# Mutating a nanobody against a DUF2283 protein

The starting design is a 124-residue nanobody that lays its CDR2 and CDR3 loops across the strands and adjoining loops of its target, a DUF2283 domain-containing protein from a Chloroflexota bacterium. All structures and outcomes here are computed, and no binding has been measured.

Target sequence: MMVRYDREADAAYVYVSGPIPDGGVAYTEDVSVRGYYERGIDYDAEDRILGYEFLNVSRGVDLSDLPHRDELATLFAERGIRVLGGVEGA

Starting nanobody: QVQLVESGGGLVQAGDSLRLACAASGITSSIGLMGWFRQAPGKEREYIARISVTFGSTYYADSVKGRYTISRDNAKNTAYLQMNSLKPEDTANYYCAAFDKSNYNPGSDGYDYWGQGTQVTVSS

Structure prediction before any mutation:
């Protein structure tokens, strides 16, 4: 699992299983929380998850209900990306 | 491959408005972000704005907030930069750039493709 994080664009893209071929994203599911924590899931034509898109990353990232939640949380902690809800009660 | 072509530049007077366009062609289905940069003579390239293809969500540099608006026509694969209340210090070459989800080779600021630029000159 690998992330491209552009601080100027305030955006991150996570590759779940490696490179995505040209035209390999068949559709995107908008899984934004409250229209504020913008996030999406990219799928191939076989409904396999290819990647995750996160915008406005400086607001903190909501990982709730995502299929790869624990892996994403670990990756974002290593990159210094703040994850919401993942630090409650710590 | 993606090609980006900017248009709409020109000579205008201070206080005028101008609308730039960036048309994307080629294999565009994996473009996730489109952004605008500018470079004035003798200065480093400056990040201005970006728009998400998926969400339409925008982000602006402080230098242009309130005066510039980025938008996108998804059917035409075209991003626009509306520039209002133009000042002589806005004079620059304006460049469009795109982030390609299928290309894990980040360019200089995280964008994979760049246009040739369009000149905007604002006279006092």

Numbering is sequential along each chain, not an antibody scheme. The binder's CDR3 reaches the target's Arg4, Tyr13, Tyr15, Asp42 and Glu53, while CDR2 covers a stretch from the target's Ala9 to Glu38 and Leu55. Each round mutates the parent, meaning the best design so far, and is judged against it.

## Lys101Ser

Is Lys101Ser positive, negative or null for affinity?

Strongly negative, by prediction. In CDR3, Lys101 forms salt bridges with the target's Asp42 and Glu53. Serine still touches the target's Tyr13 and keeps the backbone hydrogen bond to Tyr15, but cannot pair with the acids, which probably explains the loss.

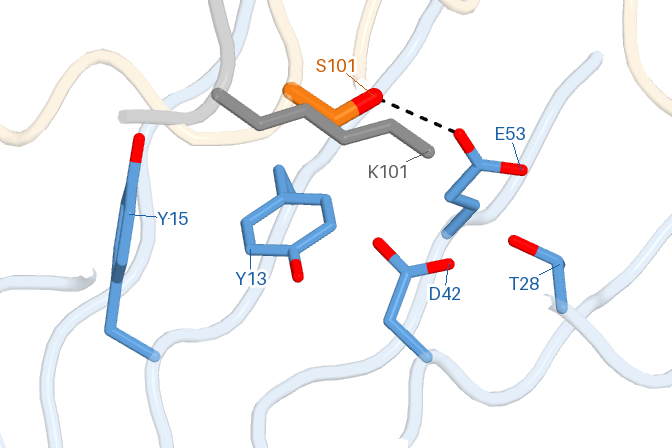
Lys101Ser near the target's Tyr13, Tyr15, Asp42 and Glu53, with the old side chain gray, the new one orange and target residues blue. The close-ups each come from a single predicted structure, whose polar contacts are dashed; some don't hold up in repeat predictions, and the text doesn't count them.

## Arg50Gly

Does Arg50Gly improve binding, or is it a liability?

It is a predicted liability. Arg50, in CDR2, rests against the target's Ala9 and hydrogen-bonds to that residue's backbone and to Asn56. Glycine has no side chain to span the gap and makes no lasting contact.

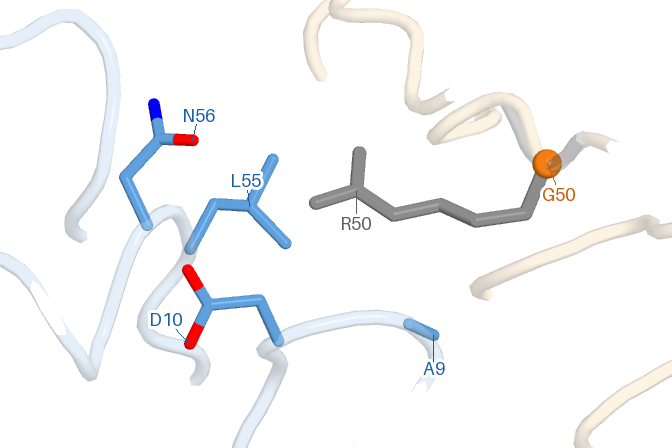
Arg50Gly with the target's Ala9, Asp10, Leu55 and Asn56.

## Ser29Thr

How would binding shift if the binder took on Ser29Thr?

It is not expected to shift. Serine and threonine alike only graze the target's Gly23 from CDR1, so the extra methyl group seems to have little to engage.

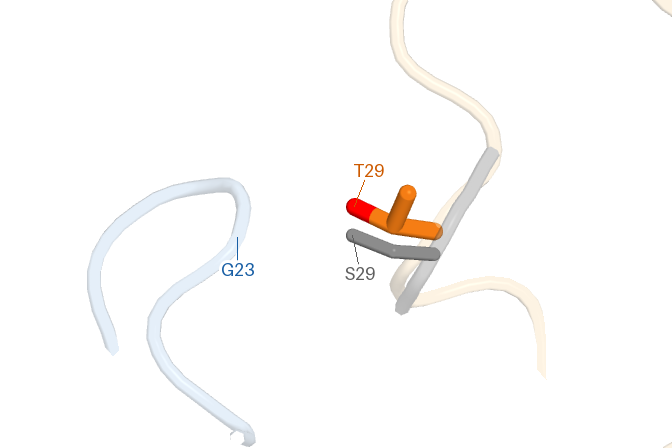
Ser29Thr beside the target's Gly23.

## Lys101Glu

True or false: Lys101Glu would cost the binder some of its binding.

True, and the predicted loss is large. Glutamate retains the contacts with the target's Tyr13 and Tyr15, but brings a negative charge close to Asp42 and Glu53, presumably turning attraction into repulsion. The binder's Arg50 also loses its bond to the target's Asn56.

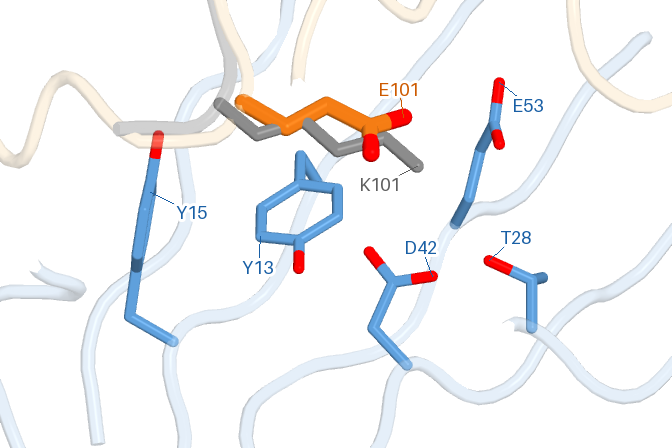
Lys101Glu among the target's Tyr13, Tyr15, Asp42 and Glu53.

## Tyr111Glu

Would you rate Tyr111Glu positive, negative or null for affinity?

Null, in the prediction. This CDR3 tyrosine only brushes the target's Asp6 and Ala9. Glutamate sits near the like charges of Asp6 and Glu8 without evident penalty, perhaps because water screens them.

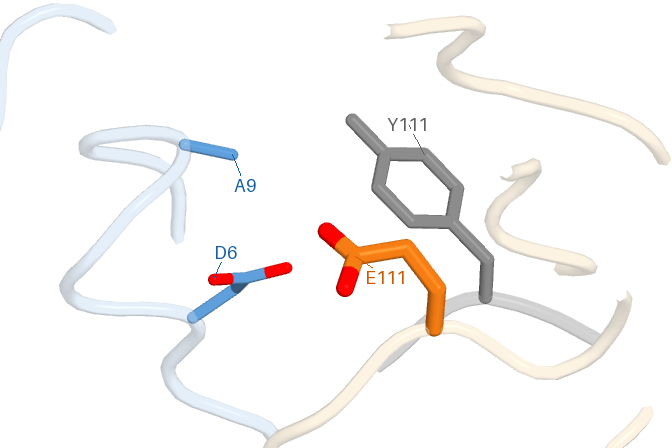
Tyr111Glu with the target's Asp6 and Ala9.

## Asp109Glu

Is Asp109Glu a help to binding or a hindrance?

Neither; it is modelled as neutral. The longer CDR3 acid exchanges a glancing contact with the target's Asp6 for an equally faint one with Tyr5.

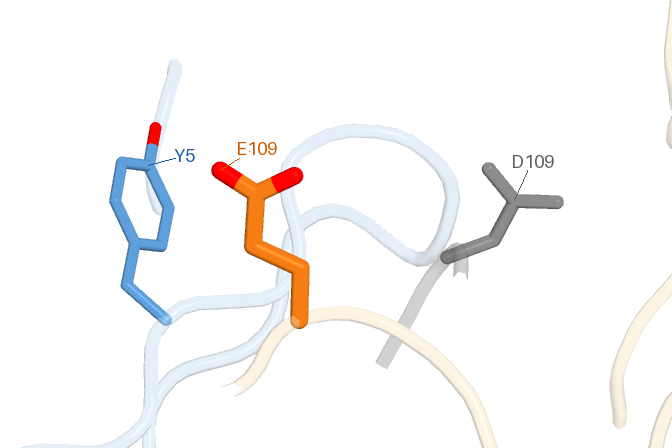
Asp109Glu near the target's Tyr5, with the old binder overlaid on the new pose.

## Lys101Tyr

What would Lys101Tyr do to binding?

It is predicted to weaken it. Tyrosine keeps the backbone bond to the target's Tyr15 and lies against Tyr13 and Glu53, but that packing apparently cannot replace the salt bridges. Next door, the binder's Ser102 trades its hydrogen bond to the target's Asp22 for contact with Ile20.

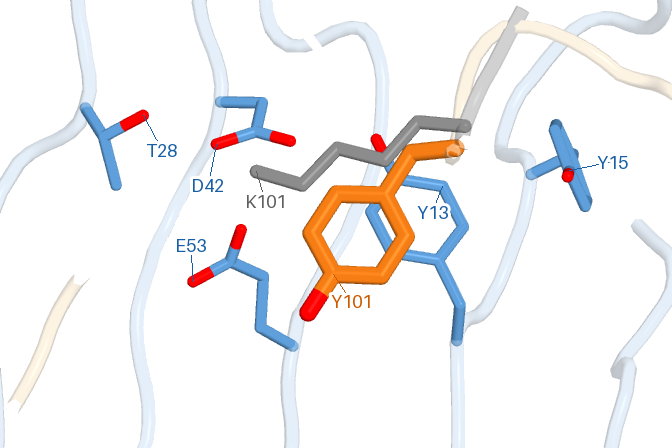
Lys101Tyr with the target's Tyr13, Tyr15, Asp42 and Glu53.

## Arg50Leu

True or false: Arg50Leu would reduce binding.

True, according to the model. Leucine still meets the target's Ala9 but cannot make arginine's hydrogen bonds, and new bonds from the binder's Tyr59 to the target's Glu38 and Asn56 do not make up the difference. Taken with the glycine result, this suggests the site prefers a long hydrogen-bond donor.

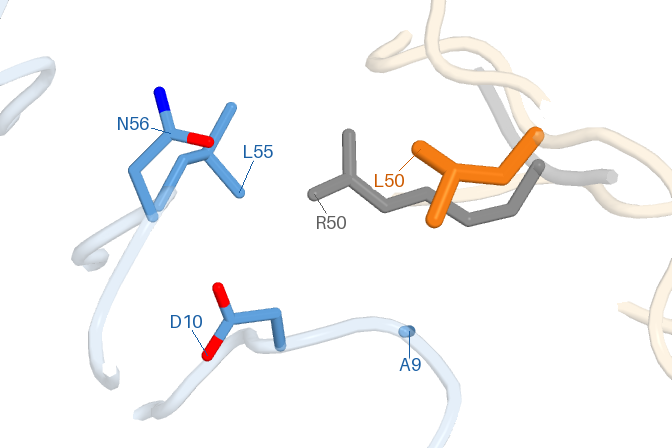
Arg50Leu beside the target's Ala9, Asp10, Leu55 and Asn56.

## Phe55Ala

For affinity, is Phe55Ala positive, negative or null?

Negative, as computed. The CDR2 ring lies across the target's Asp30, Glu38, Arg39, Glu53 and Leu55, whereas alanine meets only Tyr37. The binder's Thr54 and Ser57 also lose their hydrogen bonds to the target's Glu53 and Glu38, so the ring probably helps seat the whole loop.

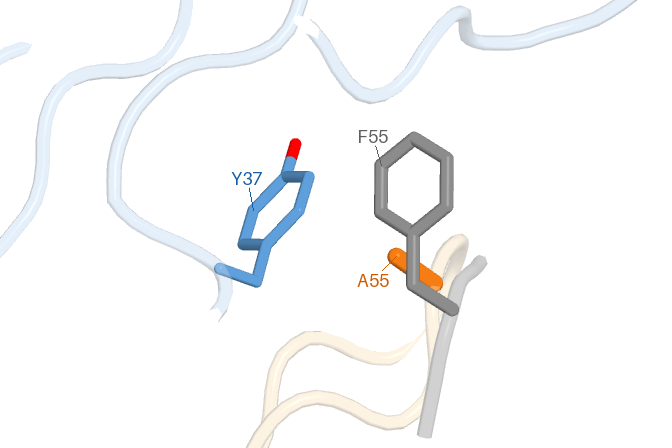
Phe55Ala near the target's Tyr37, with the old binder superimposed on the new pose.

## Ser52Arg

Does Ser52Arg improve binding, or is it a liability?

Neither, the prediction says. Serine in CDR2 hardly reaches the target's Glu53 and Leu55; arginine presses against both and forms salt bridges with Glu38 and Glu53. However, the binder's Arg50 lets go of the target's Ala9, and Thr54 loses its bond to the target's Glu53. Gains and losses may cancel.

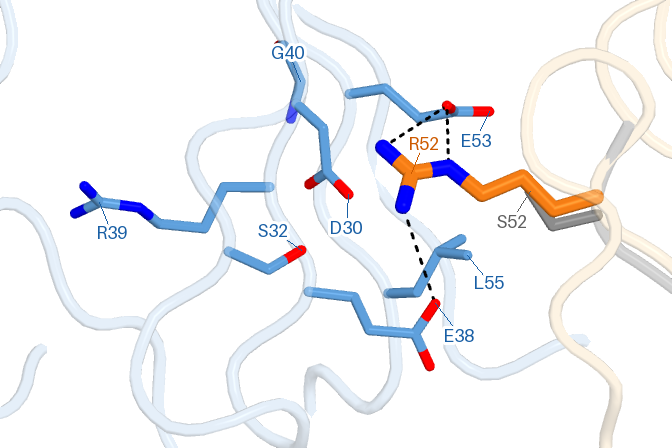
Ser52Arg among the target's Asp30, Glu38, Arg39, Glu53 and Leu55.

## Gly32Ala

How would binding respond to Gly32Ala?

It is predicted to hold steady. Like glycine, alanine at this CDR1 position only skims the target's Glu53. The binder's Lys101 loses its salt bridge to that glutamate at no clear cost, although its pairing with the target's Asp42 remains.

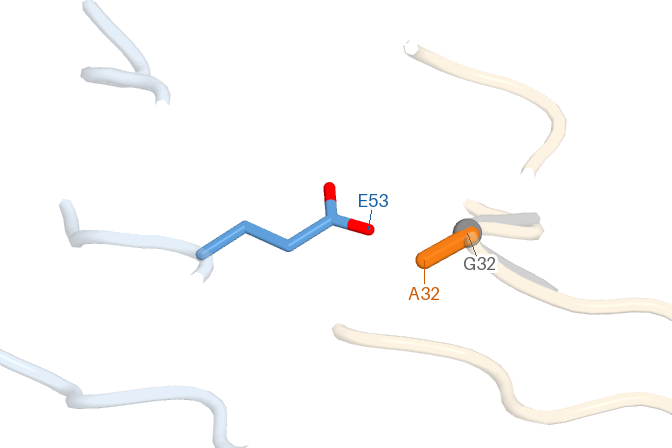
Gly32Ala beside the target's Glu53.

## Lys101Asn

True or false: Lys101Asn would cost the binder some affinity.

True; a loss is predicted. Asparagine preserves the contacts with the target's Tyr13 and Tyr15 but forms no salt bridges, and the binder's Arg50 disengages from the target's Ala9 and Asn56. Serine, glutamate, tyrosine and asparagine all lack lysine's positive charge, the likeliest common cause. The contacts leave unclear why serine fares worse than asparagine.

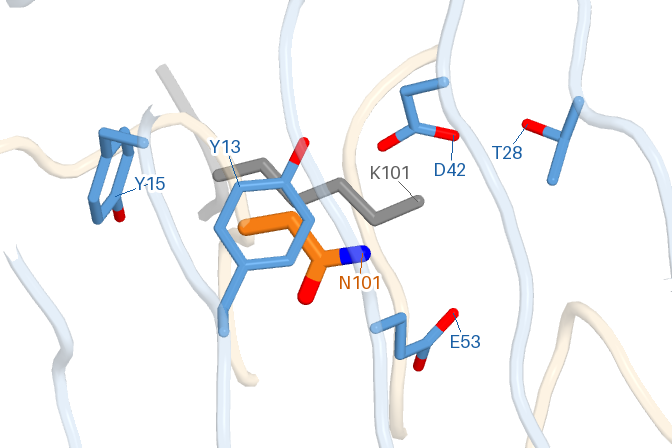
Lys101Asn with the target's Tyr13, Tyr15, Asp42 and Glu53.

## Tyr104Glu

Would you rate Tyr104Glu positive, negative or null for affinity?

Positive, by prediction, and the mutant becomes the parent. The CDR3 tyrosine lies against the target's Met2 and Tyr15, while glutamate merely grazes Pro19. The binder's Tyr59 gains contact with the target's Ala9, and Arg50 loses its bond to the target's Asn56. These changes do not explain the improvement.

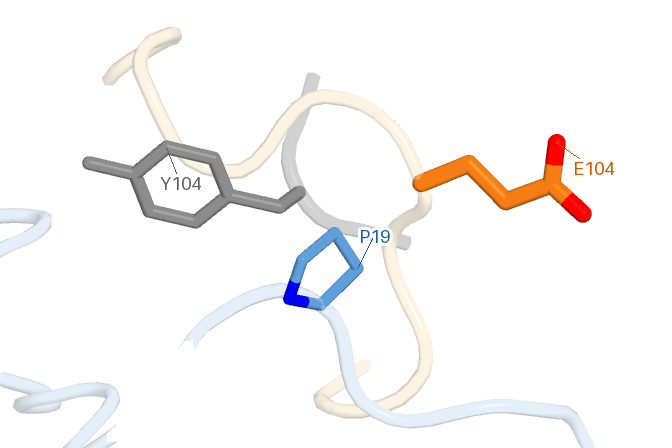
Tyr104Glu near the target's Pro19, with the old binder overlaid on the new pose.

## Asp109Ser

Does Asp109Ser help binding or hinder it?

It is expected to hinder it. In the current parent, Asp109 hydrogen-bonds to the backbone of the target's Tyr5 and forms a salt bridge with Arg79. Serine gives up both and only brushes the target's Asp6, while the binder's Arg50 and Tyr59 lose packing around the target's Ala9. The acid now seems to anchor this part of CDR3.

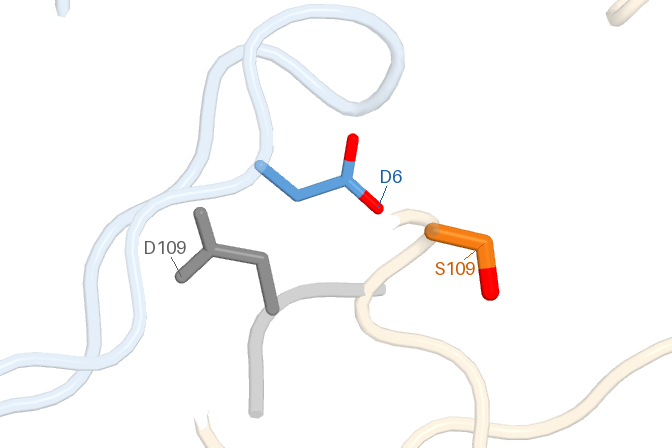
Asp109Ser near the target's Asp6, with the old binder superimposed on the new pose.

## Ser57Phe

How would binding shift if the binder took on Ser57Phe?

It is predicted to weaken sharply. Ser57 in CDR2 hydrogen-bonds to the target's Glu38, which phenylalanine cannot do. The ring may also crowd the site, but the mutant's placement is too uncertain for its contacts to be interpreted.

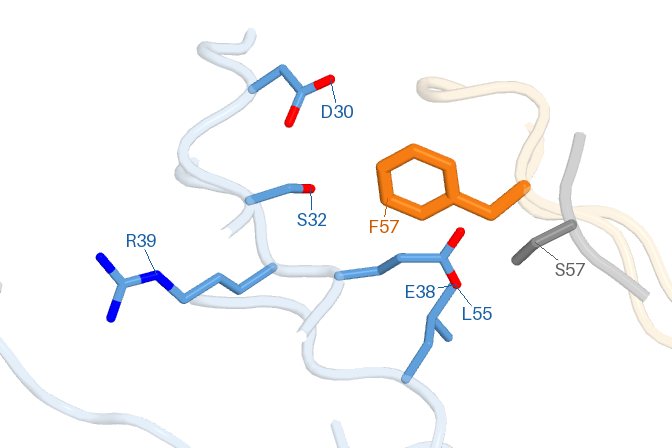
Ser57Phe with the target's Asp30, Ser32, Glu38, Arg39 and Leu55.

## Gly32Met

True or false: Gly32Met would cost the binder some of its binding.

False; it gains predicted binding and is carried forward alongside Tyr104Glu. Where glycine scarcely reaches the target's Glu53, methionine settles against both Glu53 and Tyr13. The binder's Leu33, Lys101 and Asp109 add packing with the target's Ala11, Glu53 and Tyr5, respectively. The long, flexible side chain probably fills space that alanine, tried in an earlier parent, was too short to fill.

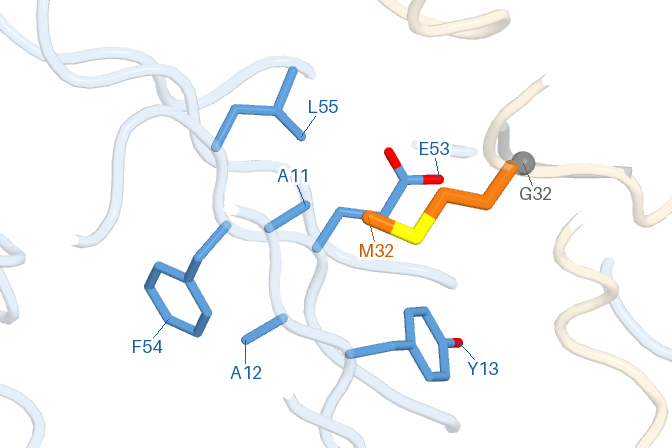
Gly32Met among the target's Ala11, Tyr13, Glu53 and Leu55.

## Asp109Glu in the current parent

Is Asp109Glu positive, negative or null for affinity in this setting?

Null, as modelled, so aspartate stays. Glutamate gives up packing against the target's Tyr5 but keeps the salt bridge with Arg79 and adds another with Arg7. Given the serine result, charge appears to matter more here than length.

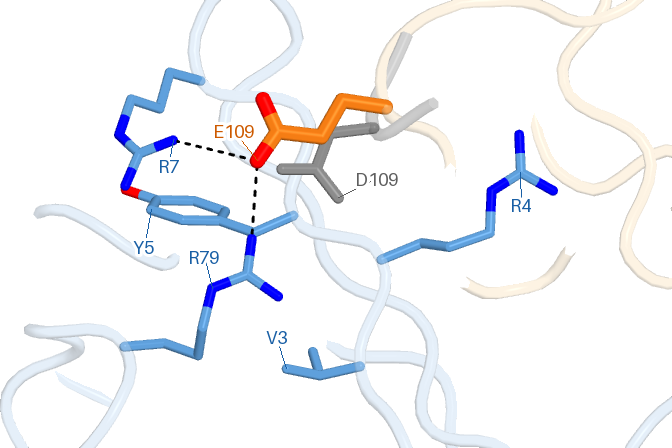
Asp109Glu with the target's Arg4, Tyr5, Arg7 and Arg79.

## Tyr111Phe

Does Tyr111Phe improve binding, or is it a liability?

It improves predicted binding and is kept. Tyrosine only brushes the target's Asp6 and Ala9, whereas phenylalanine sits snugly against Ala9. The binder's Arg50 gains hydrogen bonds to the target's Asn56 and Asp10 backbone, and Ser52 meets the target's Leu55. Losing the hydroxyl may let the ring seat more closely, a nonpolar contact that the earlier, neutral glutamate mutation did not supply.

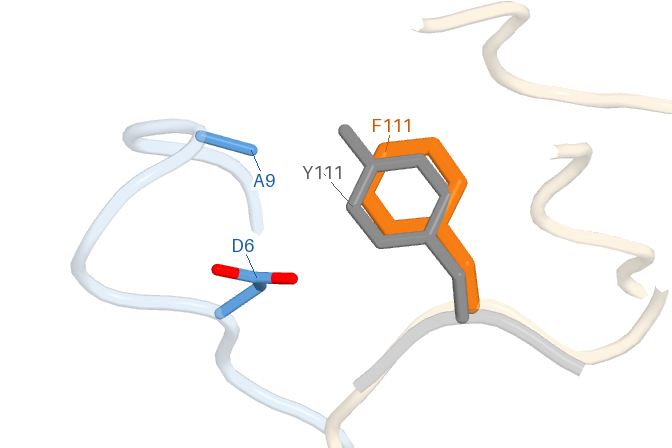
Tyr111Phe beside the target's Asp6 and Ala9.

## The final design

The best design combines Gly32Met, Tyr104Glu and Tyr111Phe. Its predicted binding is far better than that of the starting nanobody, and its interface is modelled with confidence.

Final nanobody: QVQLVESGGGLVQAGDSLRLACAASGITSSIMLMGWFRQAPGKEREYIARISVTFGSTYYADSVKGRYTISRDNAKNTAYLQMNSLKPEDTANYYCAAFDKSNENPGSDGFDYWGQGTQVTVSS

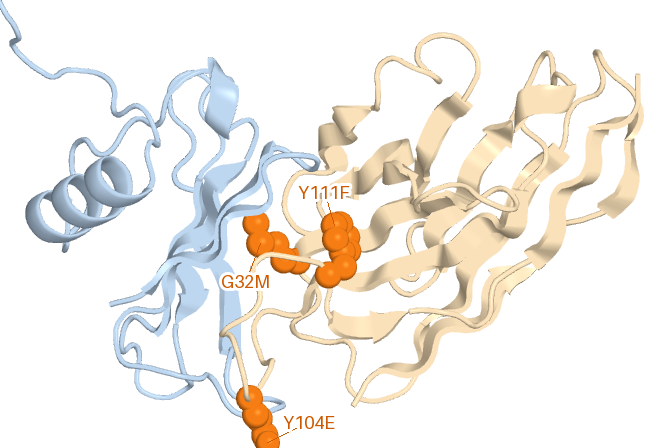
The final complex, with the target pale blue, the binder pale orange and the side chains that differ from the start as orange spheres.

## What this target wants

The predictions favor complementary charges at two binder positions: lysine at 101, facing the target's Asp42 and Glu53, and either acid at 109, facing the target's Arg79. In CDR2 they favor arginine at 50 for hydrogen bonds to the target's Ala9 backbone and Asn56, a broad ring at 55, and a small polar residue at 57 to meet the target's Glu38. The binder's CDR3 also holds the target's Arg4 through backbone bonds and Asp112, though no round tests that grip directly.

Added nonpolar packing is favored from methionine at binder position 32, against the target's Tyr13, Glu53 and Leu55, and from phenylalanine at 111, against the target's Ala9. Glutamate is preferred to tyrosine at 104, for reasons that remain unclear.

The predictions argue against removing or reversing the charge at 101, dropping the acid at 109, shrinking 50 or 55, and putting a bulky ring at 57. Extra salt bridges, such as those from arginine at 52, need not raise predicted affinity when neighboring contacts are lost.